Biochemist: The target is the UPF0235 protein G4V39_08120 from Thermodesulfobacteriaceae, possibly just one domain of it.

Target sequence: MDPIVSHPQGVILKIHVQPRAKKTEIVGRHGQAVKIRLAAPPVDGRANEALVAYLAKILSRPRTDFSIISGAKGREKKILIRGATIEEVTKAFGV

Starting nanobody, numbered sequentially along its chain: EVQLVESGGGLVQAGGSLRLSCVASGITLEGHPQAWYRQPPGNERDWVATILFDRTAYADSVKGRFTVSRDNAKNTLYLQMNSLEPEDTATYYCWDRRHKIWGQGTLVTVSS

Co-folded model of the target and the binder:
């Protein structure tokens, strides 16, 4: 299954988070998810805030476009990006 | 050391085709996003195409004419350019997003 999937409201991005990294970066594929190292501790929602901030920055979109629709407390997350297209997300990860 | 080296540029007539290569050394391309950019003479560097796993994305000006691909065994990124137009004249660069490395560029000149 592709880590970047169409949704009626935009795109769902499947992410595997590796917390406690020195810097936040896309580091590859983990199963059916994009693996992201995250410069944040894995507790108290800070990882989720850091992940959304990173994605919002690289997509040049407001944080309010992003919703964690599953995996809020786990490393395997699905994020809805409202109004986005698969092509937009693909481009953003390469630029 | 770490480098990306483009090749395959040259002079071609409008309507022709070229295939660009970007060979990586010191890093592995597989599993990370890469892109092609181009810089027309006297202009800024423009995004052309991105490859991420099995997904690709293209600038509107090249859709249907250009194809980006990667050969992981050869650690090489490719750009197949068909139906070339004079407006495609530029120096073409490969970019590895993860390592933030540019190649040196390869010049493509399309004559009418």
């Amino acid at each position: 299954m592709d880590p970047i999937v169409s949704h009626p409201q935009g795109v769902i991005l499947k992410i595997h988070v590796q917390p406690r990294a020195k810097k936040t970066e896309i580091v590859g594929r983990h199963g059916q998810a994009v693996k992201i190292r995250l410069a944040a501790p894995p507790v108290d929602g800070r990882a989720n805030e850091a992940l959304v901030a990173y994605l919002a920055k690289i997509l040049s979109r407001p944080r309010t476009d992003f919703s964690i629709i599953s995996g809020a407390k786990g490393r395997e997350k699905k994020i809805l990006i409202r109004g986005a297209t698969i092509e937009e997300v693909t481009k953003a990860f390469g630029v | 050391e770490v480098q990306l080296v483009e090749s395959g540029g040259g002079l071609v007539q409008a309507g022709g085709s070229l295939r660009l290569s970007c060979v990586a050394s010191g890093i592995t391309l597989e599993g990370h996003p890469q892109a092609w950019y181009r810089q027309p003479p006297g202009n800024e560097r423009d995004w052309v195409a991105t490859i991420l796993f099995d997904r690709t994305a293209y600038a509107d000006s090249v859709k249907g004419r250009f194809t980006v691909s990667r050969d992981n065994a050869k650690n090489t990124l490719y750009l197949q350019m068909n139906s070339l137009e004079p407006e495609d004249t530029a120096t073409y660069y490969c970019w590895d997003r993860r390592h933030k490395i540019w190649g040196q560029g390869t010049l493509v000149t399309v004559s009418s």

Where is the site?

Structural biologist: It spans the target's helix around Thr90 and the adjoining Val95, the strand around Val27, and the N-terminal stretch around Asp2. All structures and outcomes here are computed predictions, not assay results.

Biochemist: Is R55V, in CDR2, deleterious to binding?

Structural biologist: Yes, binding is predicted to weaken. The binder's Arg55 forms a salt bridge with target Asp2, hydrogen-bonds to the Ile4 backbone and rests against Ile86 and Thr90. Valine cannot supply those polar interactions, and the variant has no reliable pose.

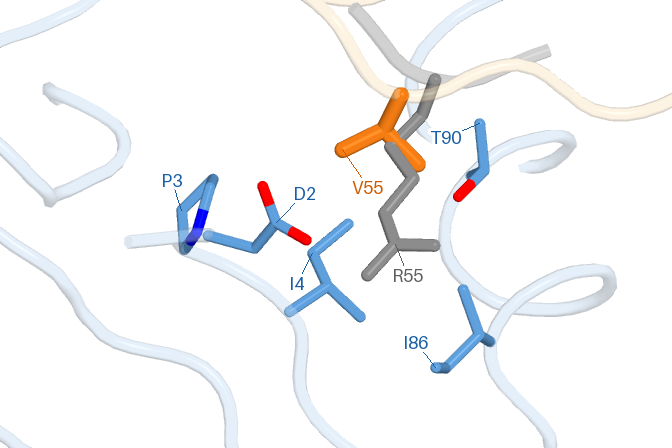
R55V near target Asp2, Ile4, Ile86 and Thr90, with the old side chain gray, the new one orange and target residues blue. The close-ups each come from a single predicted structure, whose polar contacts are dashed; some don't hold up in repeat predictions, and the text doesn't count them.

Biochemist: Is R55E better, worse or the same as the baseline?

Structural biologist: Much worse in the prediction, with no trustworthy pose. Glutamate would replace the salt bridge with a like charge near target Asp2, which probably repels it.

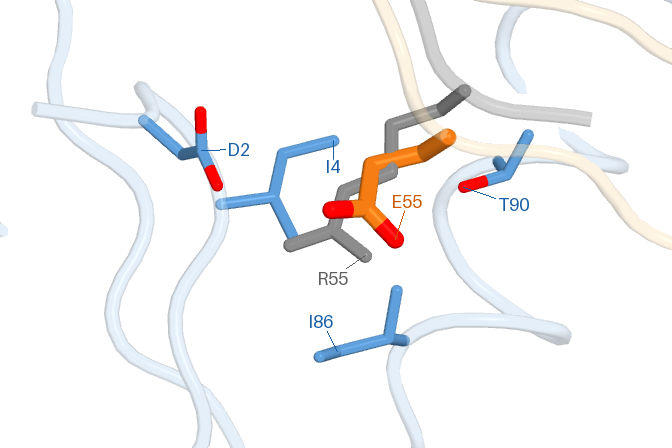
R55E with target Asp2, Ile4, Ile86 and Thr90.

Biochemist: Is F53L, also in CDR2, worth it?

Structural biologist: Probably not; binding is predicted to fall. The binder's Phe53 lies against target Pro3, Gly28, Arg29 and Val34. The leucine variant's placement is uncertain, but a smaller side chain may cover that patch less well than a flat ring.

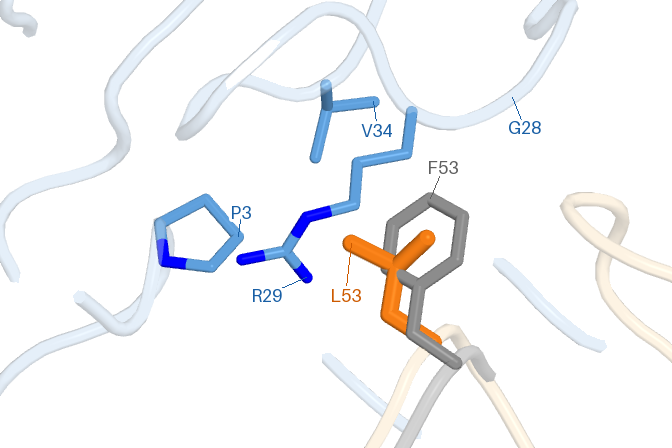
F53L with target Pro3, Gly28, Arg29 and Val34.

Biochemist: Does G31D, in CDR1, harm binding?

Structural biologist: No, it is predicted to be about neutral. The binder's Gly31 only grazes target Gly28 and Arg29. Aspartate leans on Arg29 and forms a backbone-to-backbone hydrogen bond with it, yet these contacts bring no clear benefit, so glycine stays.

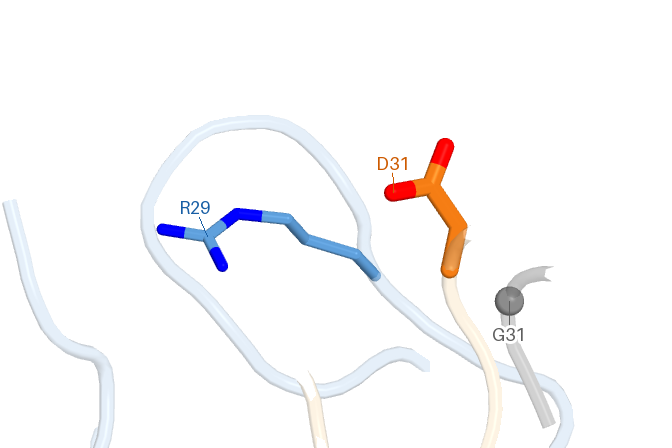
G31D with target Arg29.

Biochemist: How does P33Y, in the same loop, compare with the baseline?

Structural biologist: Predicted binding is far worse. The binder's Pro33 sits against target Phe93 and Gly94, and with tyrosine no dependable pose emerges. The larger ring may not fit, or the loop may need proline's rigidity.

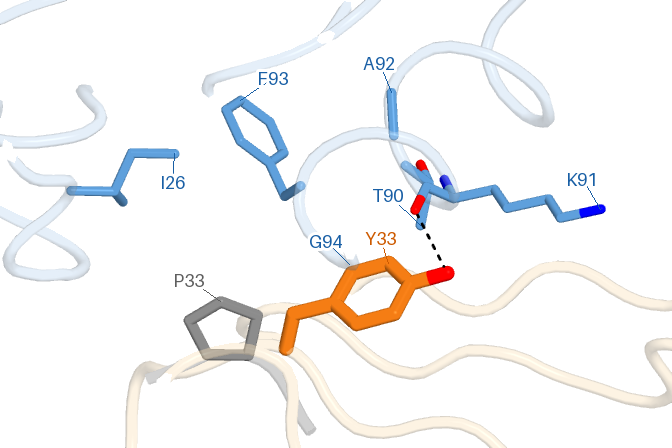
P33Y with target Ile26, Thr90, Phe93 and Gly94.

Biochemist: What about L52G in CDR2: worth making?

Structural biologist: Probably not; a large drop in binding is expected. The binder's Leu52 contacts target Thr90 and Phe93. Glycine removes that hydrophobic side chain and may loosen the loop, and the variant cannot be placed with confidence.

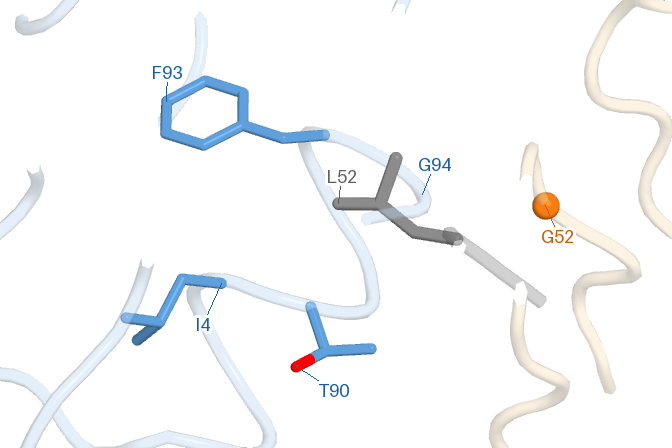
L52G with target Ile4, Thr90, Phe93 and Gly94.

Biochemist: Is P33F deleterious?

Structural biologist: Yes, severely so in the prediction, again without a reliable pose. Phenylalanine lacks tyrosine's hydroxyl, so the likelier problem for both is bulk beside target Phe93 and Gly94, or the loss of proline itself.

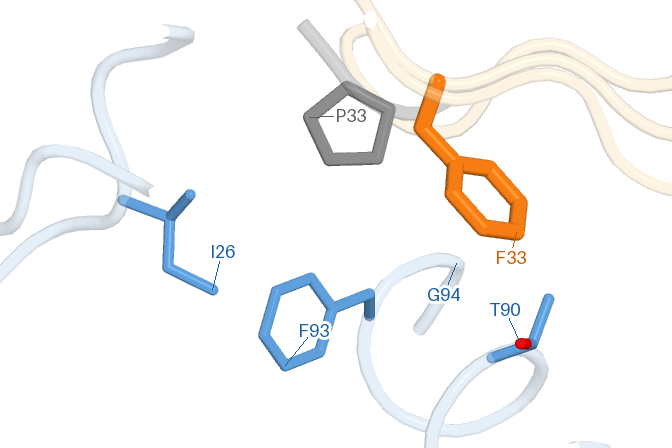
P33F with target Ile26, Thr90, Phe93 and Gly94.

Biochemist: Is H32L, in CDR1, better, worse or the same?

Structural biologist: Far better, by the prediction. The binder's His32 merely brushes target Val27 and Gly28, whereas leucine packs against Val27, a hydrophobic pairing that plausibly drives the gain. The binder's Arg98 also gains a salt bridge with target Glu25, although its Pro33 loses contact with target Gly94. H32L enters the baseline.

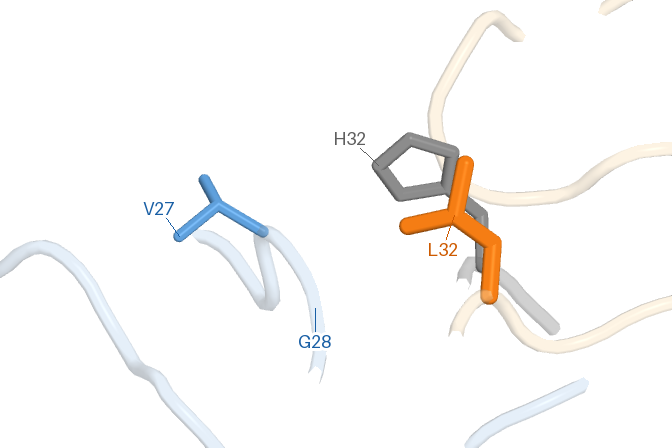
H32L with target Val27 and Gly28.

Biochemist: Would R97H, in CDR3, be worthwhile?

Structural biologist: Probably not; weaker binding is predicted. Like arginine, histidine touches target Gly94 and hydrogen-bonds to the Val95 backbone, and the binder's Pro33 even regains Gly94. The contacts don't explain the decline, though losing a full positive charge might.

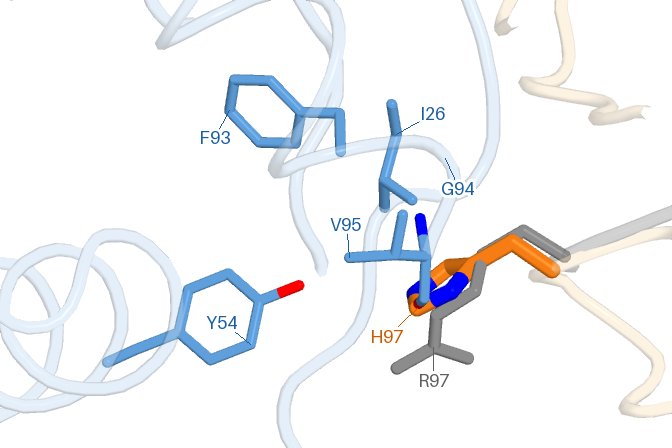
R97H with target Phe93, Gly94 and Val95.

Biochemist: Does G31P hurt binding?

Structural biologist: No, the predicted effect is about neutral. Proline rests on target Gly28 and Arg29, which glycine hardly reaches. As with aspartate, extra contact here seems to count for little, and the baseline keeps glycine.

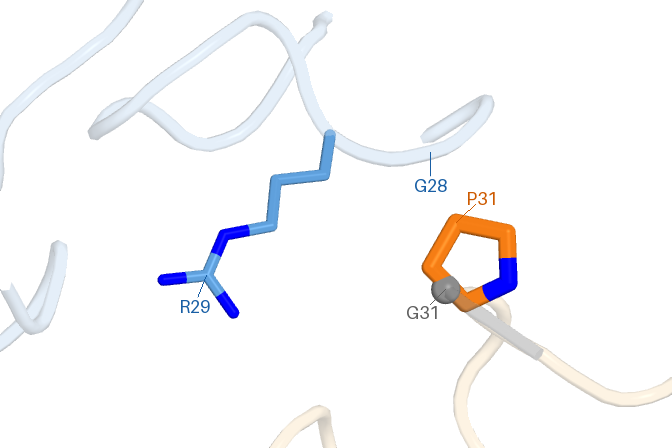
G31P with target Gly28 and Arg29.

Biochemist: Where does Y58N, in CDR2, stand against the baseline?

Structural biologist: About level in predicted binding. The binder's Tyr58 hydrogen-bonds through its backbone to target Glu87, while asparagine keeps no persistent contact. Neither that bond nor the ring appears essential, but tyrosine is retained.

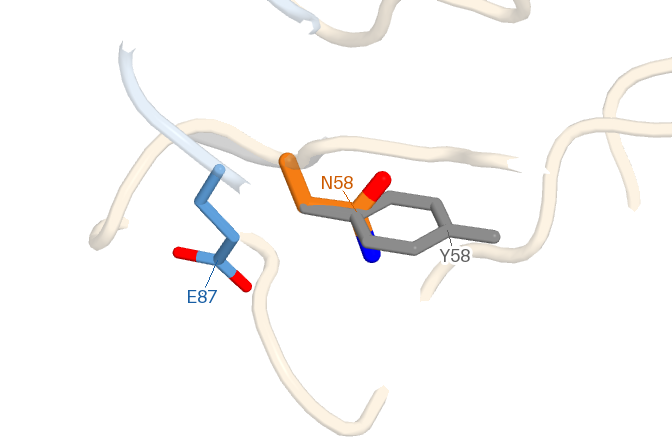
Y58N with target Glu87.

Biochemist: Is L52Y worth a try?

Structural biologist: Probably not; binding is predicted to fall sharply. Tyrosine keeps leucine's contact with target Phe93, reaches Val34 and hydrogen-bonds to the Gly28 backbone. Binder Thr50 and Asp54 also gain contacts, with target Gly94 and Asp2 respectively. However, binder Leu32 leaves target Val27, binder Phe53 leaves target Gly28, and binder Arg98 loses its salt bridge with target Glu25. The ring apparently fits at its neighbours' expense.

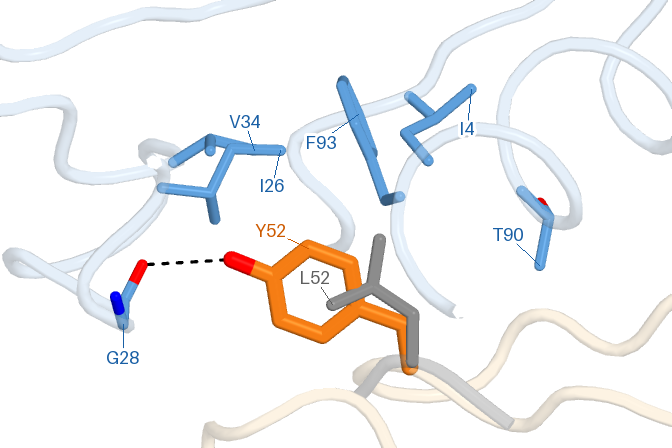
L52Y with target Gly28, Val34 and Phe93.

Biochemist: Is T50N, in CDR2, detrimental?

Structural biologist: Yes, the predicted loss is large. The binder's Thr50 nestles against Thr90 and Lys91 on the target helix. Asparagine yields no convincing pose; its longer, more polar side chain may suit that close packing poorly.

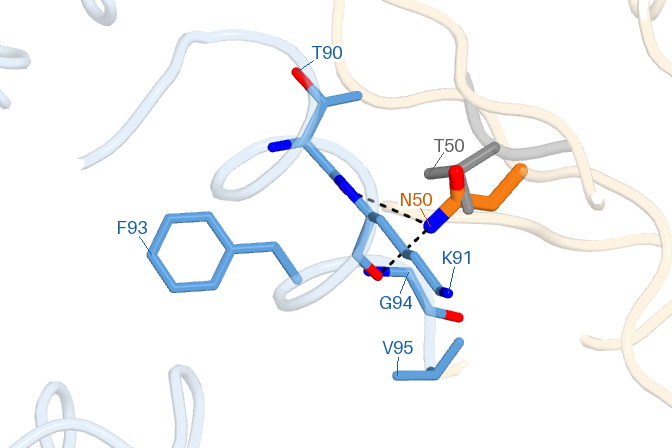
T50N with target Thr90, Lys91 and Gly94.

Biochemist: And T50S: better, worse or the same?

Structural biologist: Worse in the prediction, though less so than asparagine. Serine keeps target Thr90 but loses Lys91, suggesting that threonine's methyl group matters. Binder Phe53 also slips off target Gly28, while binder Asp54 gains a backbone hydrogen bond to target Asp2 that brings their negative charges close.

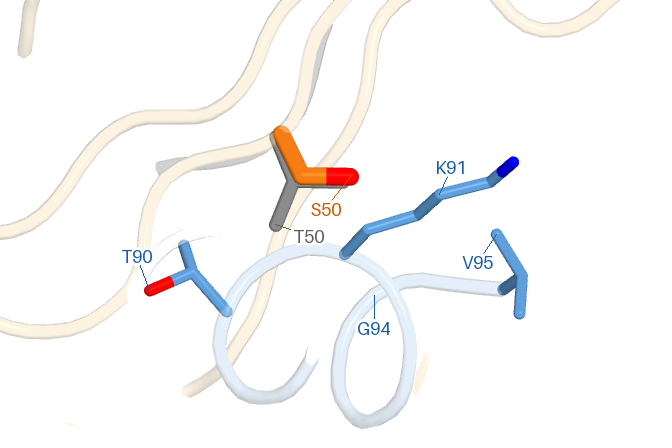
T50S with target Thr90 and Lys91.

Biochemist: Is R97K worth it?

Structural biologist: Probably, yes. A gain in binding is predicted. Lysine preserves arginine's contact with target Gly94 and its hydrogen bond to the Val95 backbone, and now packs against Val95 too. A slimmer positive side chain may fit the target's C-terminal end better. Binder Leu52 also reaches target Ile26, and binder Asp54 makes the backbone bond to target Asp2, despite their like charges. R97K joins H32L in the baseline.

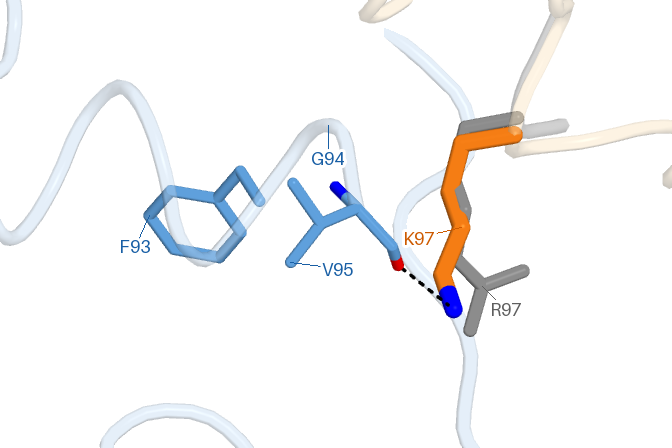
R97K with target Phe93, Gly94 and Val95.

Biochemist: Is R55N deleterious?

Structural biologist: No, it is predicted to be advantageous. Asparagine trades arginine's salt bridge with target Asp2 for a hydrogen bond and still lies against Ile86 and Thr90. The bond to the target's Ile4 backbone disappears, as does binder Phe53's contact with target Gly28. The contacts alone don't explain the gain, but a compact hydrogen-bond donor seems sufficient here. R55N is carried forward.

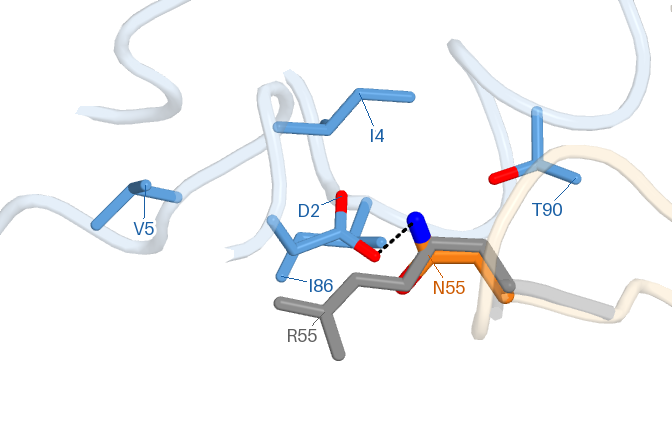
R55N with target Asp2, Ile4, Ile86 and Thr90.

Biochemist: How does L52H compare with that baseline?

Structural biologist: Its predicted binding is much worse, and its pose is unresolved. A polar ring is probably a poor replacement for leucine against target Phe93. Together with glycine and tyrosine, this suggests that both size and hydrophobicity matter here.

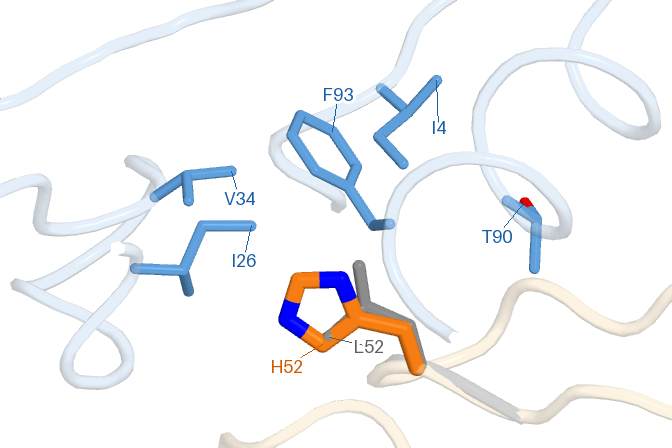
L52H laid onto the earlier design's pose, with target Ile26, Val34, Thr90 and Phe93.

Biochemist: Would N55V pay off?

Structural biologist: Probably not; binding is expected to decline. Valine touches target Asp2, Pro3 and Thr90, but gives up asparagine's hydrogen bond to Asp2 and its contact with Ile86. Binder Phe53 gains target Gly28 and Ala33, while binder Pro33 loses target Gly94. Valine now trails both arginine and asparagine, which suggests that target Asp2 needs a hydrogen-bond donor. Asparagine stays.

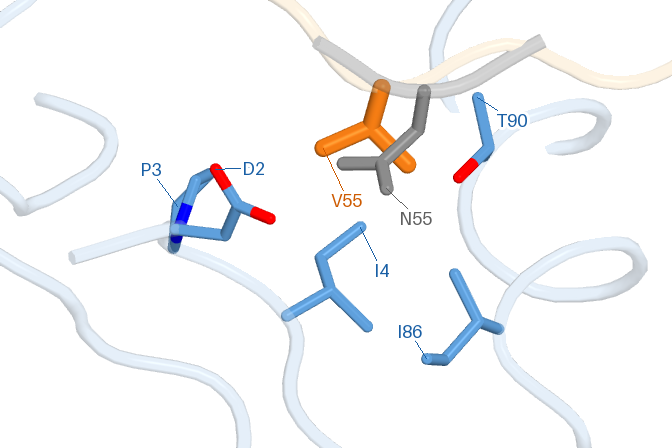
N55V with target Asp2, Pro3, Ile86 and Thr90.

Biochemist: Which design is best overall?

Structural biologist: H32L/R55N/R97K, which has a confidently modelled interface and is predicted to bind far better than the starting nanobody.

Final sequence: EVQLVESGGGLVQAGGSLRLSCVASGITLEGLPQAWYRQPPGNERDWVATILFDNTAYADSVKGRFTVSRDNAKNTLYLQMNSLEPEDTATYYCWDKRHKIWGQGTLVTVSS

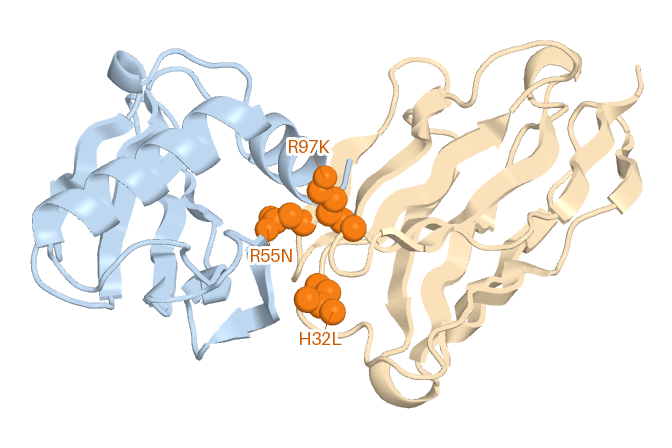
The whole final complex, with the target pale blue, the binder pale orange and the side chains that differ from the start as orange spheres.

Biochemist: So what does this target want from a binder?

Structural biologist: The predictions favor closely fitted nonpolar contacts: binder Leu32 on target Val27, binder Pro33 and Leu52 on target Phe93, and binder Phe53 across target Pro3, Arg29 and Val34. Against the target helix, they favor the small, branched threonine at binder position 50. At position 55 they prefer a hydrogen-bond donor facing target Asp2, asparagine over arginine, and at 97 a lysine beside target Gly94 and Val95.

The modelled interface also includes binder Trp47 and Ala57 on the helix, binder Trp95 hydrogen-bonded to the target's Gly94 backbone, and salt bridges from binder Lys63 and Arg98 to target Glu87 and Glu25 respectively, though no variant tests these. Binder positions 31 and 58 look tolerant.

The predictions argue against aromatic rings at binder position 33, glycine, tyrosine or histidine at 52, leucine at 53, serine or asparagine at 50, histidine at 97, and valine or especially a negative charge at 55.